# A nanobody against the gp18 plug protein of cyanophage Pam3

We started with a 118-residue nanobody seated across the strands, loops and a helix of its target, a cyanophage baseplate Pam3 plug gp18 domain-containing protein. The structures came from modelling, and every effect on binding was predicted from them rather than measured.

The target: MANNIIIPISSYPDQTFSIELDGIPLQMRVYWSTFNDKMRQLVEEENGPEIYGAWHMDIVGSDIELYGLGIVQGCDIIEPYSIPELGGFFVGNIEGKASEITYDSLGSEHVLMYILKENLQDFYTAIGYRNATI

The starting nanobody: EVQLVESGGGLVQPGGSLTLSCAASGFAISIFFMAWYRQAPGKKRELVAGIAVNGRAKYMDSVKGRFTISRDNAKNSVYLQMNSLRAEDTAVYYCAARFGGGRGYEYWGQGTLVTVSS

We numbered each chain sequentially, without an antibody scheme. The binder's CDR1 and CDR3 loops shared a hydrophobic patch around target M113, F123 and I127. CDR2 lay against target I94, and binder K58 formed a salt bridge with target E95.

## Step 1: R56M

Binder R56, in CDR2, only grazed target I94. The predicted affinity of the R56M variant came out about even with the start, so arginine stayed. Methionine found no lasting contact, suggesting that this position contributed little.

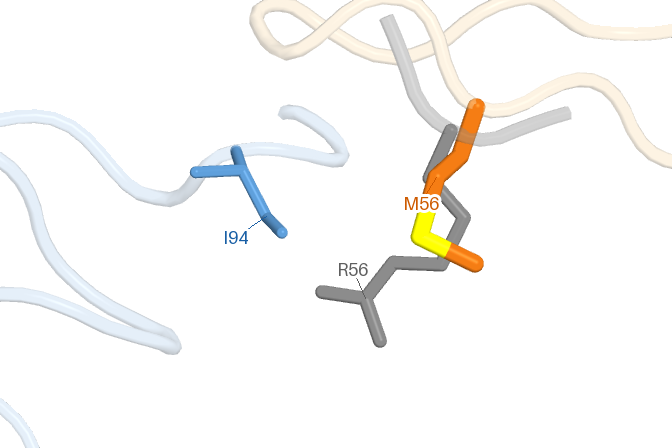
R56M beside target I94, with the old side chain gray, the new one orange and the target blue. Throughout, dashed lines are the polar contacts of just the one model drawn; the description keeps to bonds found in a majority of the models.

## Step 2: A52W

Binder A52, also in CDR2, rested on target I94. Following A52W, predicted binding was reduced, and we kept alanine. Tryptophan reached target E95 as well, and contacts appeared near the target's N-terminus. Those gains did not explain the decline, though the bulky ring may have shifted the binder's seating.

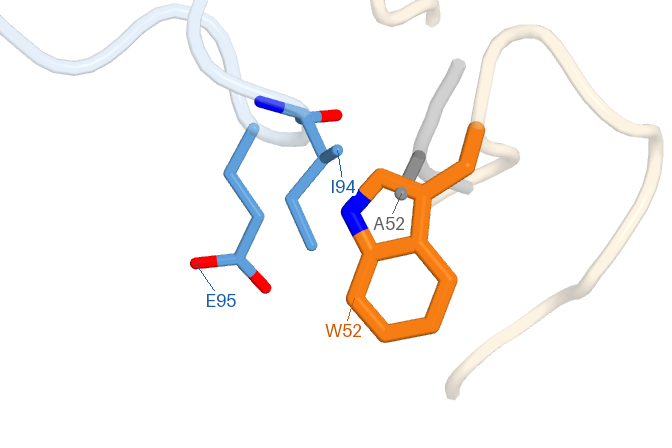
A52W with target I94 and E95.

## Step 3: I31L

In CDR1, binder I31 lay against target M113, I115 and F123. With I31L, modelled binding held steady, and isoleucine remained. Leucine traded target I115 for N4 but still covered M113 and F123, which was probably what mattered.

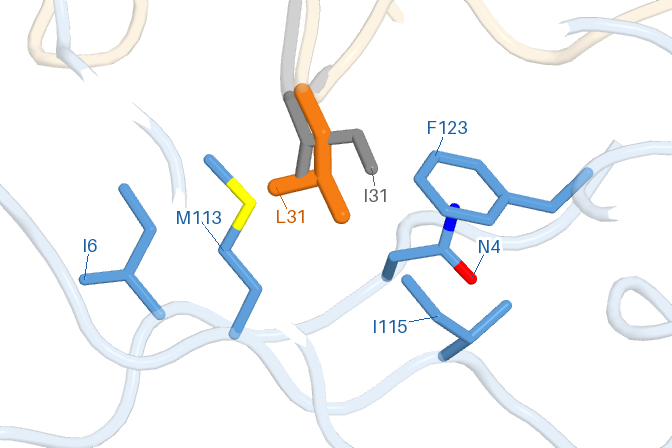
I31L among target N4, M113, I115 and F123.

## Step 4: G26H

Binder G26, in CDR1, just brushed target D122. Computationally, the binder carrying G26H bound comparably to the best design so far, so glycine stayed. Histidine made the same glancing contact, apparently too peripheral to count.

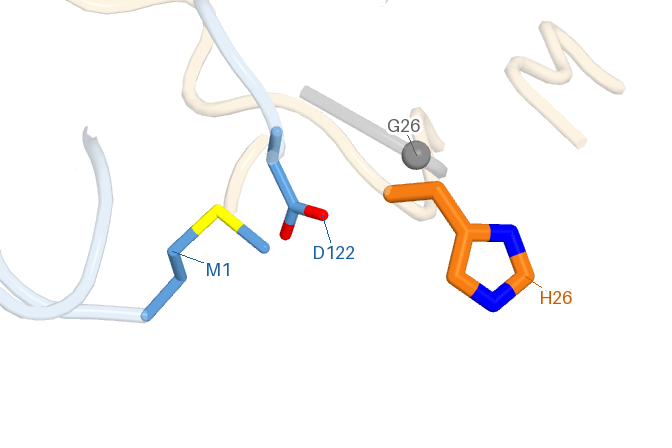
G26H with target M1 and D122.

## Step 5: S30D

Binder S30, in CDR1, touched target N3 and hydrogen-bonded to the backbone of target N4. The predicted affinity of the S30D variant, set against the best design so far, came out ahead, and we carried the edit forward. Aspartate gave up N3 but packed against N4, bonding to both its backbone and its side chain. A carboxylate can accept hydrogen bonds through both oxygens, which likely suited this polar loop.

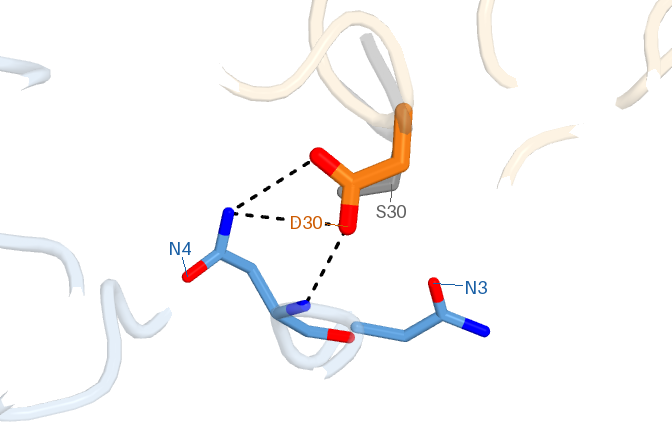
S30D beside target N3 and N4.

## Step 6: V53E

In CDR2, binder V53 sat against target I6 and I94, its backbone hydrogen-bonded to that of I94. Following V53E, predicted binding was sharply reduced, and we retained valine. Glutamate touched both isoleucines and target M113, but the backbone bond was gone. Placing a charge among hydrophobic side chains probably added to the cost.

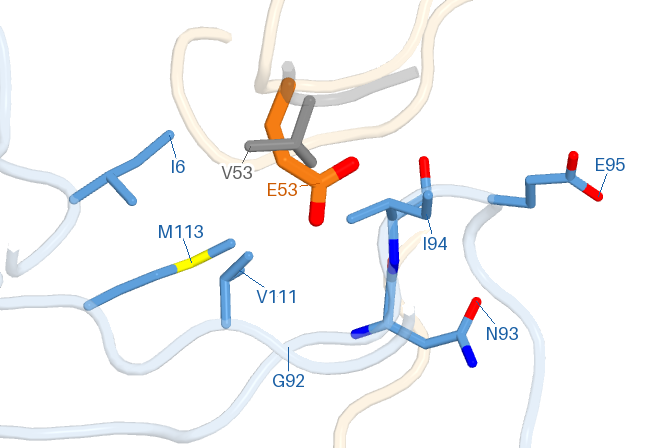
V53E among target I6, I94 and M113.

## Step 7: F99T

Binder F99, in CDR3, nestled against target G92, M113, F123 and I127. With F99T, modelled binding weakened greatly, so the edit was dropped. Threonine lost all that packing. Its backbone bonded to target N93, but binder G100 lost its own bond there, and binder G102 let go of target Q73. The small polar side chain seemed unable to fill the space or hold the loop in place.

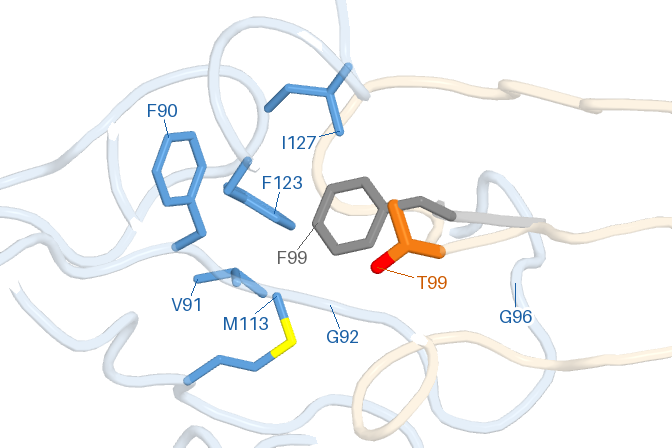
F99T with target G92, M113, F123 and I127.

## Step 8: V53F

Binder V53 still had its contacts with target I6 and I94. Computationally, the binder carrying V53F bound less well than the best design so far, and valine stayed. The ring also reached target V111 and M113, yet the backbone bond to I94 disappeared, as did the bond from binder G102 to target Q73. Both larger replacements had broken the I94 bond, suggesting that size mattered alongside hydrophobicity.

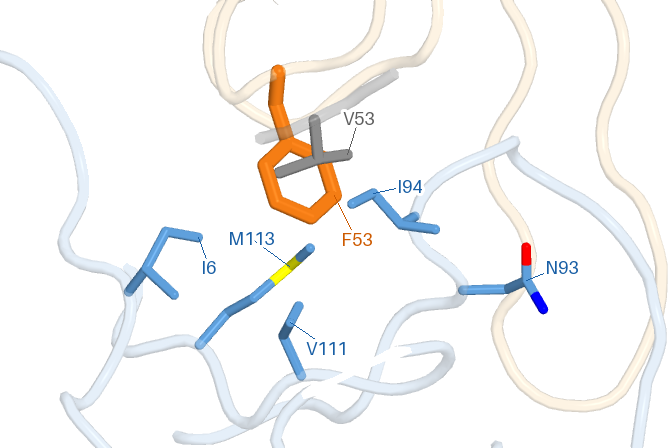
V53F among target I6, I94, V111 and M113.

## Step 9: I31F

Binder I31 now leaned on target M113 and F123. The predicted affinity of the I31F variant came out roughly level with the best design so far, which we kept. Phenylalanine added target N4, I5, I6 and I115 to those contacts. Why the wider footprint brought no clear gain was not evident.

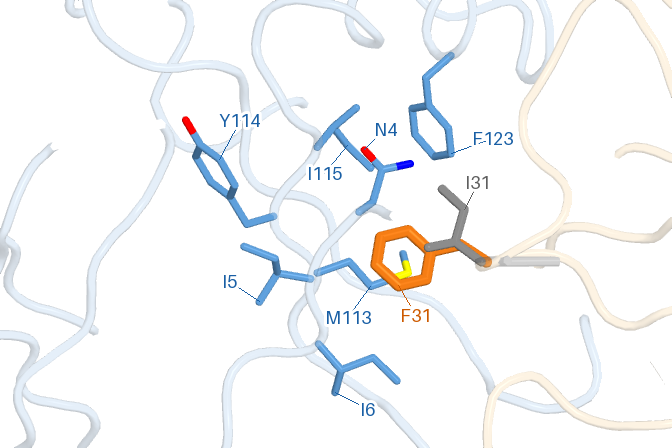
I31F with target N4, I5, I6, M113, I115 and F123.

## Step 10: F99L

The ring of binder F99 spanned target G92, M113, F123 and I127. Following F99L, predicted binding fell steeply, and we set the edit aside. Leucine reached the hydrophobic side chains but missed G92, and binder G100 again lost its backbone bond to target N93. The site appeared to need the size and flat shape of an aromatic ring.

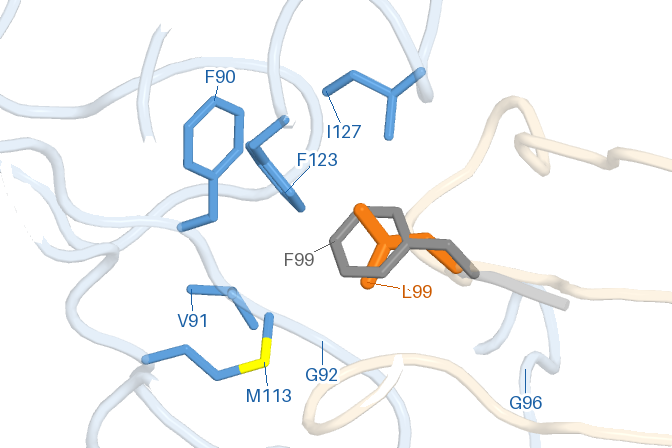
F99L with target G92, M113, F123 and I127.

## Step 11: F33Y

Binder F33, in CDR1, rested against target E95. With F33Y, modelled binding held steady, so phenylalanine remained. Tyrosine made the same contact, and its hydroxyl apparently found no partner on the target.

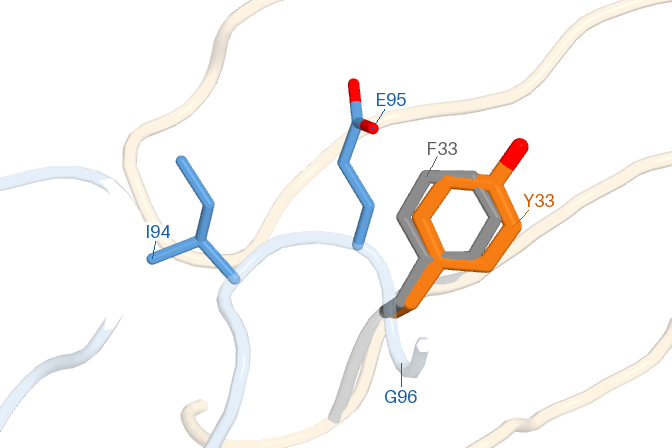
F33Y beside target I94, E95 and G96.

## Step 12: G104I

Binder G104, in CDR3, had no persistent contact with the target. Computationally, the binder carrying G104I bound more favorably than the best design so far, and the edit joined S30D. Isoleucine reached target A98, while binder R98 gained packing against target G96 and a hydrogen bond to its backbone. The added contacts, perhaps with a stiffer loop, could explain the gain.

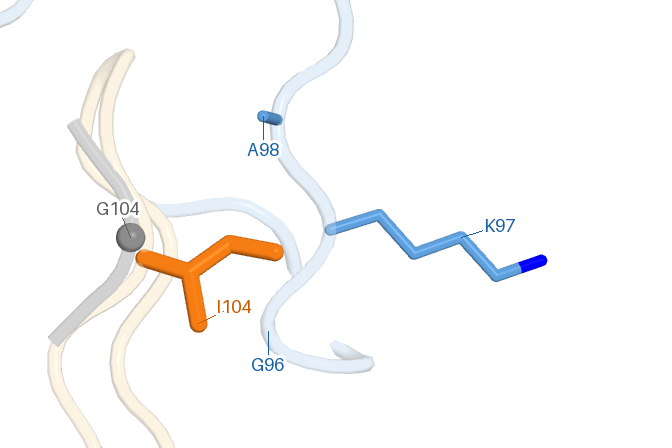
G104I beside target G96, K97 and A98.

## Step 13: Y105L

Next door, binder Y105 lay on target I127. The predicted affinity of the Y105L variant came out behind the best design so far, so tyrosine stayed. Leucine still touched I127, but binder F99 slipped off target G92. The tyrosine may have helped brace CDR3.

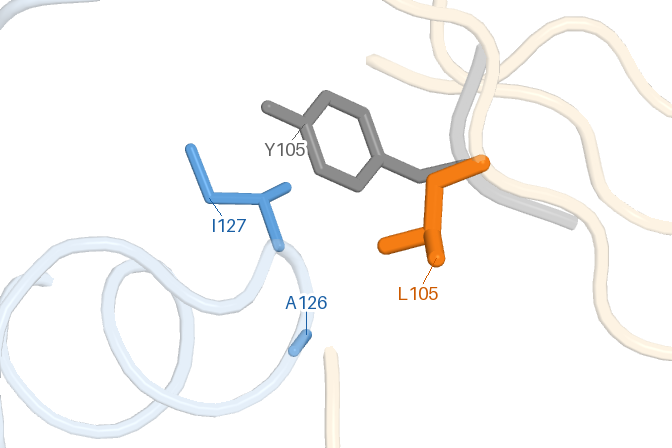
Y105L with target A126 and I127.

## Step 14: F99Y

Binder F99 sat among target G92, M113, F123 and I127. Following F99Y, predicted binding was enhanced, and we adopted the edit. Tyrosine exchanged target M113 for V91, kept the other contacts and hydrogen-bonded to the V91 backbone. Elsewhere, binder D30 reached target M113, binder I31 met target G92, and binder A74 bonded to target N3, though binder Y107 lost its packing on target A126. Unlike threonine and leucine, tyrosine probably preserved the ring's fit while adding a polar anchor.

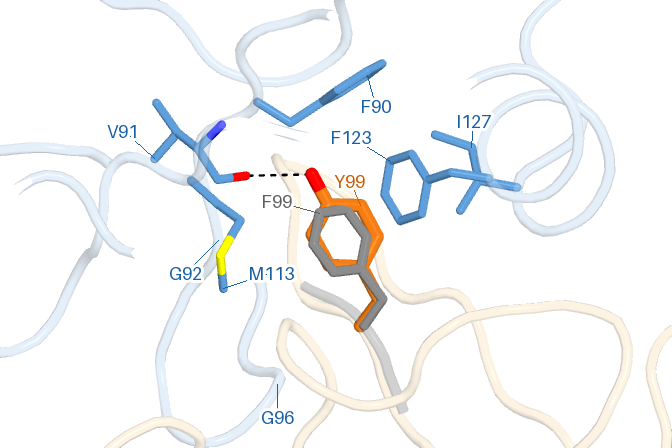
F99Y with target V91, G92, M113, F123 and I127.

## Step 15: I31V

Binder I31 now touched target G92, M113 and F123. With I31V, modelled binding was about unchanged, and isoleucine stayed. Valine swapped target G92 for I115 but, like leucine and phenylalanine, kept M113 and F123, which may explain this position's tolerance.

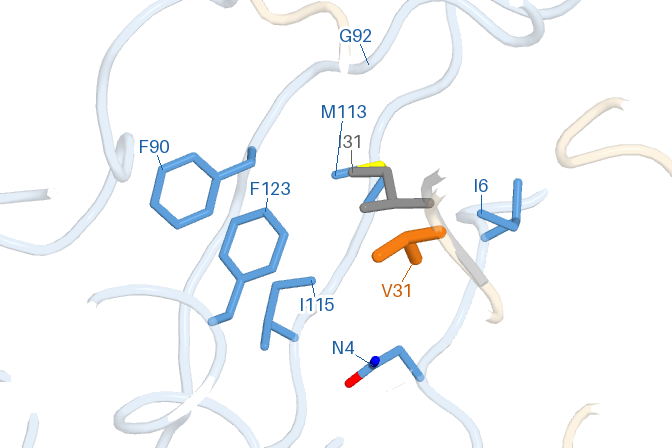
I31V among target G92, M113, I115 and F123.

## S30D, G104I and F99Y together

The best design overall carried these three edits and was predicted to bind far better than the start, with a confidently modelled interface.

Its sequence: EVQLVESGGGLVQPGGSLTLSCAASGFAIDIFFMAWYRQAPGKKRELVAGIAVNGRAKYMDSVKGRFTISRDNAKNSVYLQMNSLRAEDTAVYYCAARYGGGRIYEYWGQGTLVTVSS

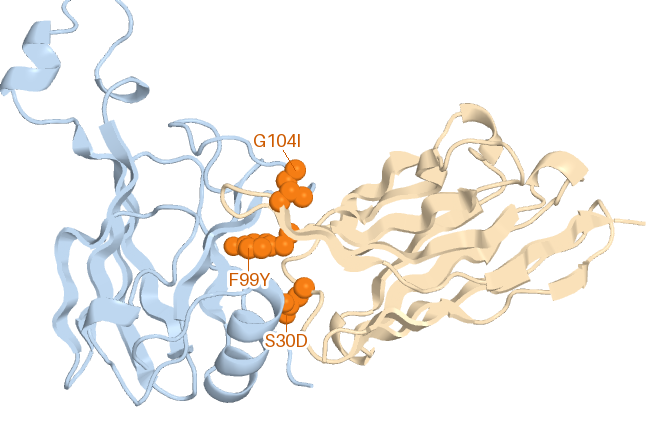
The whole complex, with the target pale blue, the binder pale orange and the side chains from S30D, G104I and F99Y as orange spheres.

So what did this target want? The predictions favored an aromatic ring at binder position 99, against target F123 and I127, preferably a tyrosine that bonded to the target backbone. They favored compact hydrophobic residues at binder 52 and 53, beside target I94, and aspartate at binder 30, facing target N4. Further along CDR3, they preferred isoleucine to glycine at 104 and tyrosine to leucine at 105.

Binder position 31 accepted every hydrophobic residue tried, and the edits at 26, 33 and 56 mattered little. The predictions argued against bulk at binder 52, bulk or negative charge at 53, and losing the ring at 99. Extra contacts alone did not ensure better predicted binding, especially when backbone hydrogen bonds to target N93 or I94 were lost.